# Notebook: a nanobody against a DUF4259 domain-containing protein

The target was a DUF4259 domain-containing protein from Brachybacterium muris; the sequence used may be one domain of it.

Target sequence: MGTWGTGIFDNDDAGDVREEFRDLIAAGKSADEATAGLVESYGAADVDLEDHDFWLALAATQHSPGHVGTGVIERAITIIDDPAELERWDPSDARRRRAALKKLRSRLQKKPRSPKRLRARRGVDTALEEGQHLLFDTGTRVLLLRVLGVSTDKGGRYPFVMLLDWDGTEASLEQAHRLPGRLDPGKNRREGERMGIKLIGEPDDPPSLRILANVSDEDTPTSRRTIDDTRPHANWVAGWVPRWSQVDEFLQERGV

The binder was a nanobody of 114 residues, numbered sequentially along the chain.

Starting binder sequence: QVQLVESGGGLVQVGGSLRLSCVVSGSVSSLLLMGWYRQAPGKRREMVADILSNGVPGYAGSVKGRFTISRDNAKKTSYLQMNNVKPEDTGVYYCRLITRYSYWGQGTQVTVSS

Structures and effects alike were computed, not measured: each variant was judged by comparing its modelled interface with that of the best design so far, called the parent.

In the starting model, the binder's three CDR loops sat mainly against target helices. In CDR1, L32 packed against target residues E20, L24, G37 and L38, while L33 leaned on L24. In CDR2, D50 formed a salt bridge with K29, L52 lay against L24, K29 and E33, the S53 side chain hydrogen-bonded to the backbone of G37, and N54 met E40. In CDR3, R100 packed against D16 and paired with its charge.

## 1. L to D at position 32, D to E at position 50

The first variant changed a CDR1 leucine that packed against target E20, L24, G37 and L38, and a CDR2 aspartate that was salt-bridged to K29.

From what the model says, this pair of changes likely diminishes binding, and by a wide margin. Neither new residue could be placed with confidence. An acid at 32 probably suited the greasy L24 and L38 poorly, and sat near the acidic E20. The D to E change kept the charge, and its own share is unknown. The parent stayed as it was.

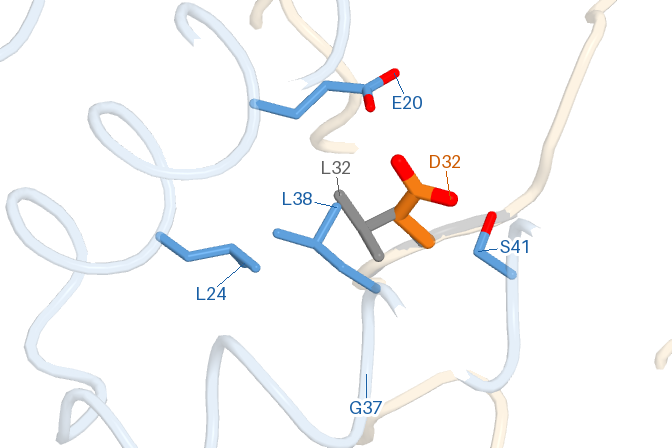
Close-up of L to D at position 32, laid onto the earlier pose, with the old side chain gray, the new one orange and target residues including E20, L24 and L38 blue. Only one of the repeated predictions is pictured each time, with dashes for its possible hydrogen bonds; the description keeps to bonds found in a majority of the models.

## 2. T to I at position 99

T99, in CDR3, made only slight contact with target E20.

It is through T to I at position 99 that the binder was modified, and its predicted affinity for the target fell, plainly though not drastically. The model offered no reliable placement for I99. A likely reason is that a greasy side chain was a poor neighbour for the charged E20. The change was dropped.

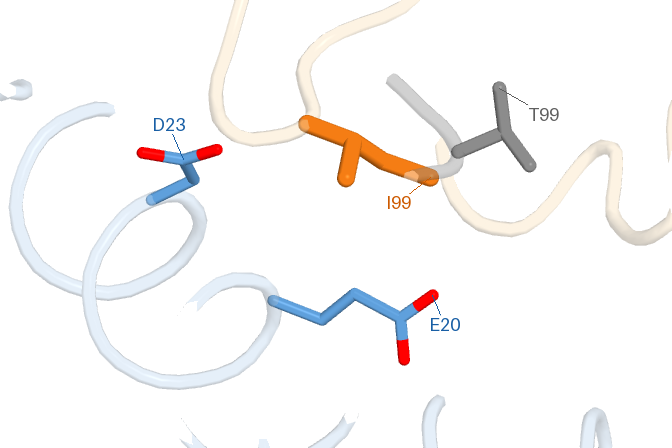
Close-up of T to I at position 99, laid onto the earlier pose, with target residues E20 and D23.

## 3. S to D at position 102

S102, also in CDR3, had no steady contact with the target.

What the S to D variant did to predicted binding, relative to the parent, was improve it. D102 came only lightly near target K154, and the whole pose shifted. Opposite charges may have helped, but so faint a contact explains little. D102 was carried forward in the new parent.

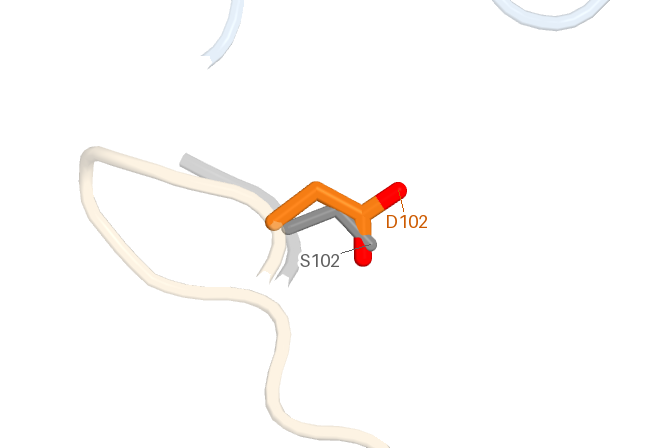
Close-up of S to D at position 102, with the old binder laid onto the new pose and no target residue close enough to be drawn.

## 4. S to R at position 53, T to N at position 99

In the parent, the S53 side chain hydrogen-bonded to the backbone of target G37. T99 lightly met E20 and K154.

In this model, the two changes appeared to leave the binder much worse at binding the target. Neither R53 nor N99 settled into a trustworthy position. The long, charged arginine probably could not replace the small serine beside G37, although the variant does not separate its effect from that of N99. The parent was kept.

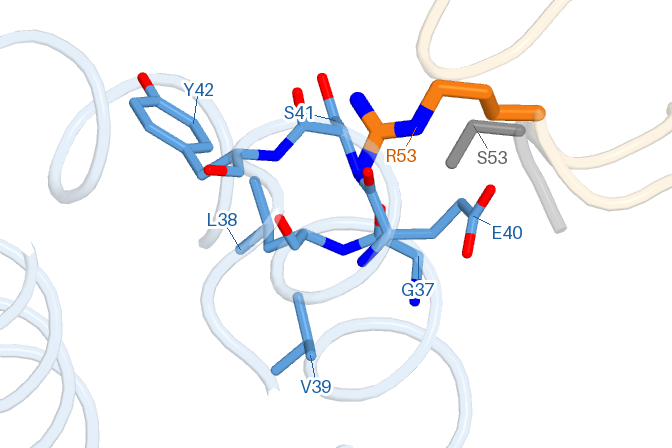
Close-up of S to R at position 53, laid onto the earlier pose, with target residues including G37, E40 and S41.

## 5. Y to D at position 101

Y101 sat in CDR3 without a steady target contact.

With D at position 101, predicted binding came out far weaker than for the parent. The new residue had no dependable placement. Since the tyrosine had touched nothing steadily, the contacts do not explain so large a loss. Y101 was retained.

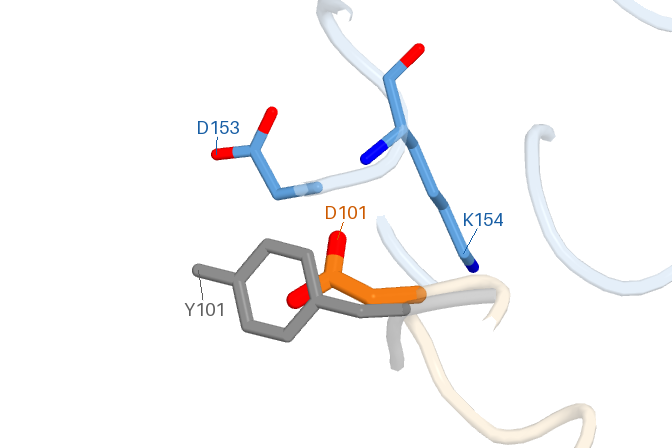
Close-up of Y to D at position 101, laid onto the earlier pose, with target residues D153 and K154.

## 6. I to F at position 98, T to S at position 99

I98 brushed target D23 and A27, and its neighbour T99 brushed E20 and K154.

From what the model says, this pair likely diminishes binding, again by a wide margin. F98 packed against D23 but no longer met A27, while S99 lightly touched E20 and R121. The bulky aromatic ring may have fitted poorly here, though the two changes were not tested apart. Neither was kept.

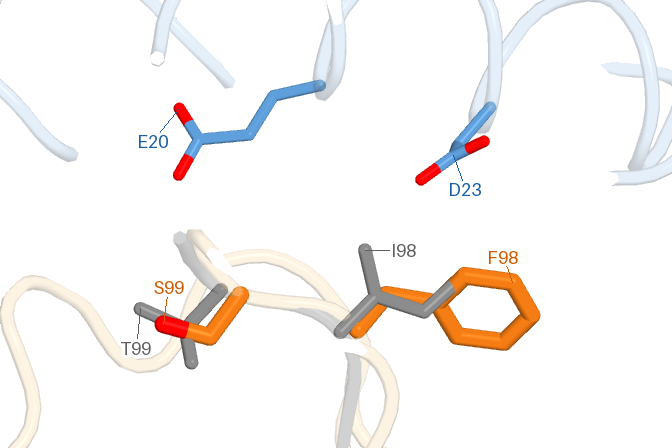
Close-up of I to F at position 98 and T to S at position 99, with the old binder laid onto the new pose and target residues E20 and D23.

## 7. L to T at position 32, R to G at position 96

L32 still packed against target E20, L24, G37 and L38. R96, in CDR3, only grazed A27.

It is through these two changes that the binder was modified, and its predicted affinity for the target fell steeply. Both new residues lacked a confident position. Threonine is smaller and more polar than leucine, so it probably filled the greasy contact at L24 and L38 less well. What glycine at 96 contributed cannot be told. The parent stood.

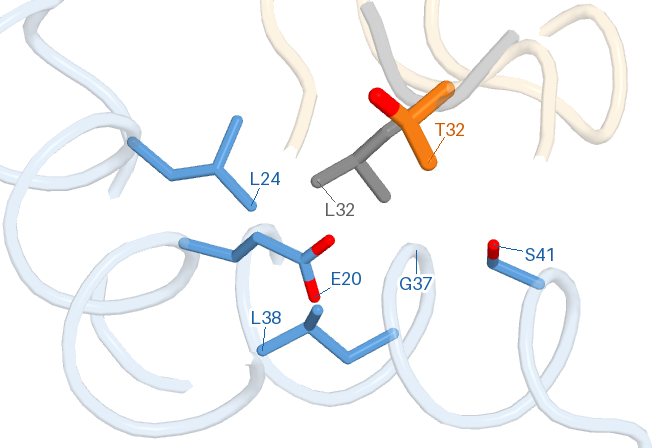
Close-up of L to T at position 32, laid onto the earlier pose, with target residues including E20, L24, G37 and L38.

## 8. L to N at position 52

L52, in CDR2, packed against target L24 and E33.

What the L to N variant did to predicted binding, relative to the parent, was reduce it greatly. N52 could not be placed reliably. With only this residue altered, the likely cause was the swap of a greasy side chain for a polar one beside L24. L52 was restored.

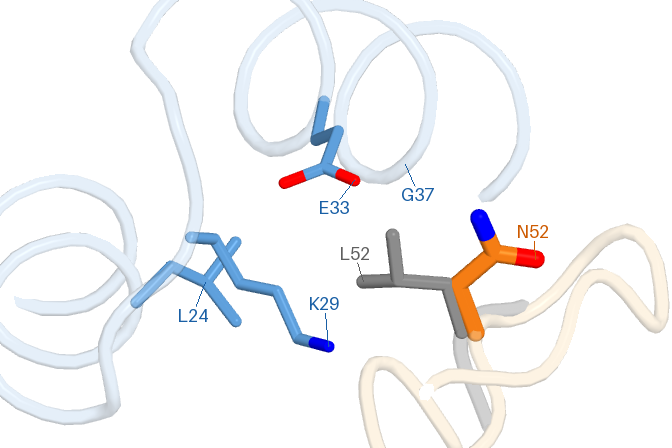
Close-up of L to N at position 52, laid onto the earlier pose, with target residues L24, K29, E33 and G37.

## 9. L to I at position 33, G to E at position 58

L33 packed against target L24 and K29, and G58, in CDR2, made slight contact with K29.

In this model, the pair appeared to leave the binder far worse at binding the target. Neither I33 nor E58 had a confident placement. Isoleucine is as greasy as leucine, and glutamate's charge is opposite to that of K29, so simple chemistry does not account for the loss. Both changes were set aside.

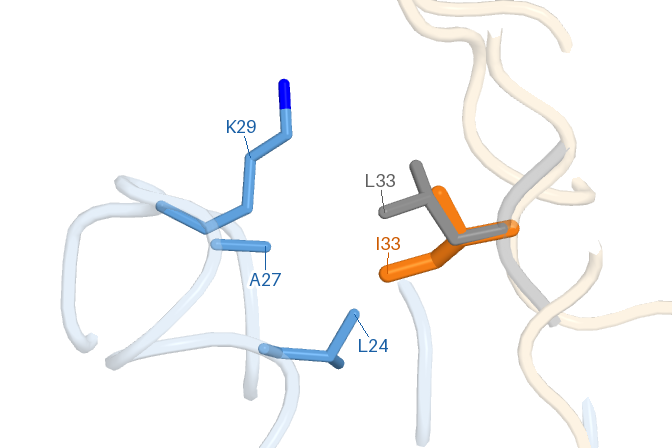
Close-up of L to I at position 33, laid onto the earlier pose, with target residues L24, A27 and K29.

## 10. I to M at position 98, Y to L at position 103

I98 lightly touched target D23 and A27. Y103, near the end of CDR3, lightly touched T152.

With these changes, predicted binding came out about equal to the parent. M98 kept a slight touch on A27, L103 had no steady contact, and the pose shifted. The contacts given up were faint, which may be why little changed. The parent was not replaced.

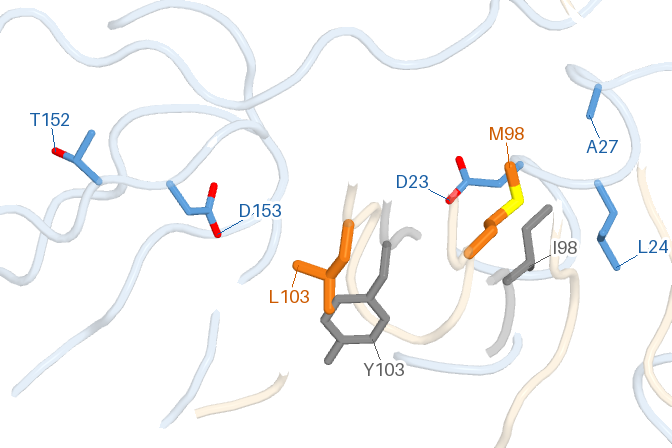
Close-up of I to M at position 98 and Y to L at position 103, with target residues including D23, A27 and T152.

## 11. L to M at position 32, R to L at position 100

L32 held its place against target E20, L24, G37 and L38. R100 packed against D16 and formed a salt bridge with it, while its backbone hydrogen-bonded to K154.

From what the model says, the two changes together likely diminish binding severely. No trustworthy position emerged for either residue. Leucine at 100 has no charge to pair with D16, a probable part of the loss. Methionine remains greasy, and its effect was not isolated. Both were discarded.

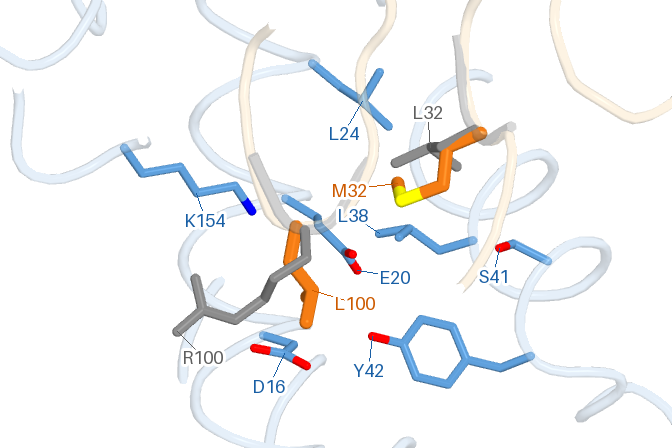
Close-up of L to M at position 32 and R to L at position 100, laid onto the earlier pose, with target residues including D16, E20, L24 and K154.

## 12. R to P at position 100

Here R100 was changed alone, with the same packing and salt bridge to target D16 and backbone hydrogen bond to K154 at stake.

It is through R to P at position 100 that the binder was modified, and its predicted affinity for the target fell sharply. P100 had no confident placement. Proline carries no charge to answer D16, the likeliest reason for the drop. R100 stayed in the parent.

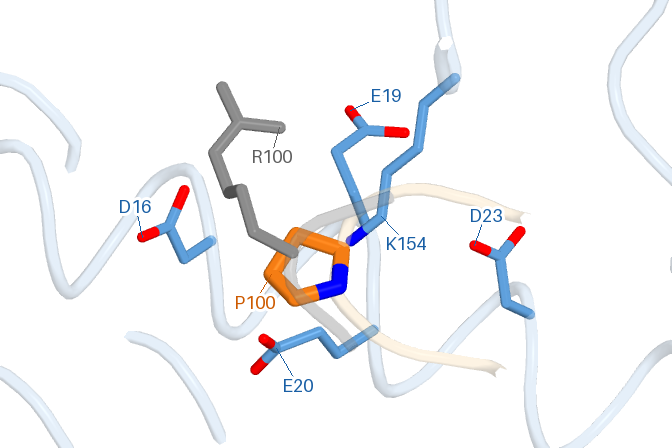
Close-up of R to P at position 100, laid onto the earlier pose, with target residues including D16, E20 and K154.

## 13. T to S at position 99, Y to K at position 103

T99 lightly touched target E20 and K154, and Y103 lightly touched T152.

What this variant did to predicted binding, relative to the parent, was improve it. K103 formed a salt bridge with D153, S99 kept a light touch on E20, and the pose shifted so that I98 packed against L24. The new charge pair probably helped, but the two changes were not separated. S99 and K103 both joined D102 in the new parent.

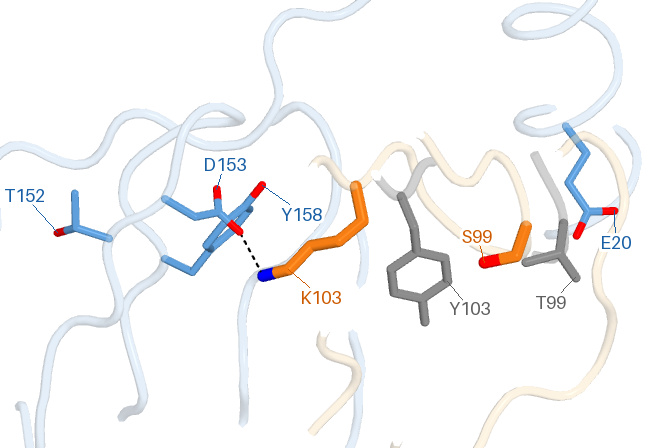
Close-up of T to S at position 99 and Y to K at position 103, with target residues including E20, T152 and D153.

## 14. S to N at position 30, D to Y at position 50

S30, in CDR1, lightly touched target E20 and S41. D50 held its salt bridge with K29.

In this model, the two changes appeared to leave the binder much worse at binding the target. Neither N30 nor Y50 was placed with confidence. Tyrosine lacks the negative charge that paired with K29, a likely contributor, though N30 may also have mattered. The parent was unchanged.

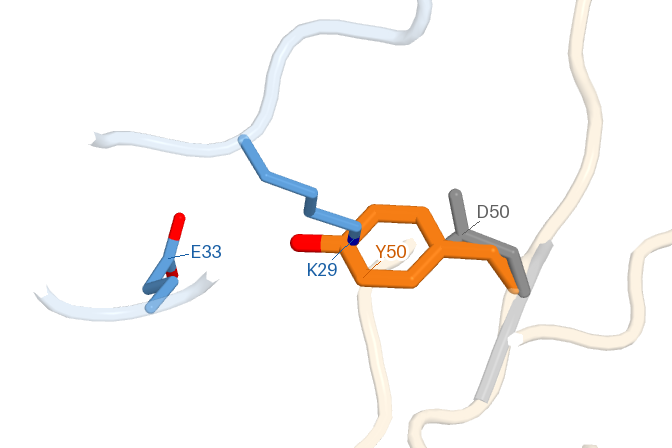
Close-up of D to Y at position 50, laid onto the earlier pose, with target residues K29 and E33.

## 15. S to L at position 53

The S53 side chain was again hydrogen-bonded to the backbone of target G37.

With L at position 53, predicted binding came out far weaker than for the parent. L53 packed against E40 and S41 instead, the pose moved, and two contacts disappeared: L52 with K29 and I98 with L24. Leucine cannot make a side-chain hydrogen bond, and its extra bulk may have pushed the loop away. S53 was kept.

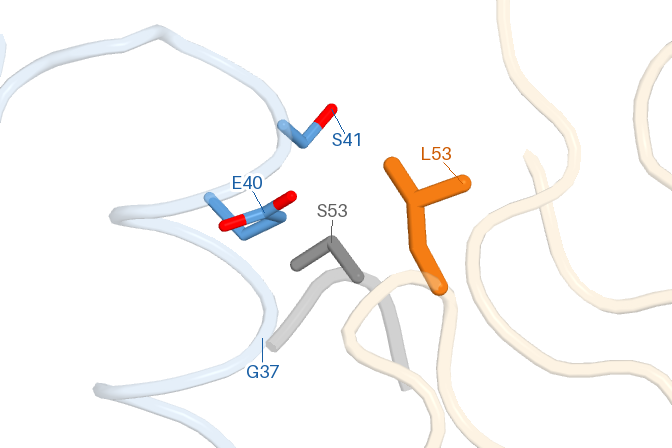
Close-up of S to L at position 53, with target residues G37, E40 and S41.

## The final design

The best design overall was the parent from variant 13, which carried S99, D102 and K103. It was predicted to bind far better than the start, with moderate confidence in its modelled interface.

Final binder sequence: QVQLVESGGGLVQVGGSLRLSCVVSGSVSSLLLMGWYRQAPGKRREMVADILSNGVPGYAGSVKGRFTISRDNAKKTSYLQMNNVKPEDTGVYYCRLISRYDKWGQGTQVTVSS

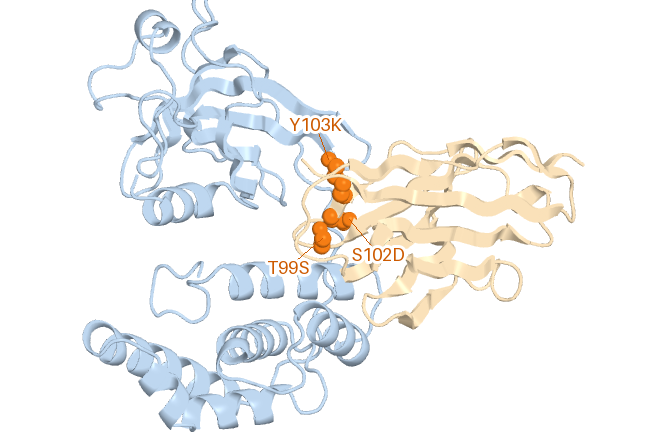
The whole final complex, with the target pale blue, the binder pale orange and the side chains that differ from the start shown as orange spheres.

## What this target wants from a binder

The predictions favor a greasy centre ringed by matched charges. Leucines at 32 and 52 cover target L24, with L32 also reaching L38. Polar replacements at either position accompanied large predicted losses, most clearly for N52, which was tested alone. L33 also packs on L24, but its one replacement came with a second change, so its need for leucine is less certain.

Around that centre, the model favors an acid at 50 facing K29 and arginine at 100 facing D16. The case for R100 is firmer, because proline failed there alone; every change at 50 had a companion. Lysine at 103 facing D153 looks favorable, though it arrived with S99. Aspartate at 102 helped on its own, for reasons the contacts leave unclear.

Position 53 favors a small side chain that can hydrogen-bond to the backbone of G37. Leucine alone was poorly predicted there, as was arginine in a pair. Position 99 tolerates serine in the final design, while isoleucine alone was disfavored. At 98, isoleucine is the safer choice over phenylalanine, and methionine looked neutral in a pair. Tyrosine at 101 is best left alone: it packs on I200 in the final model, and aspartate there was predicted to be very costly.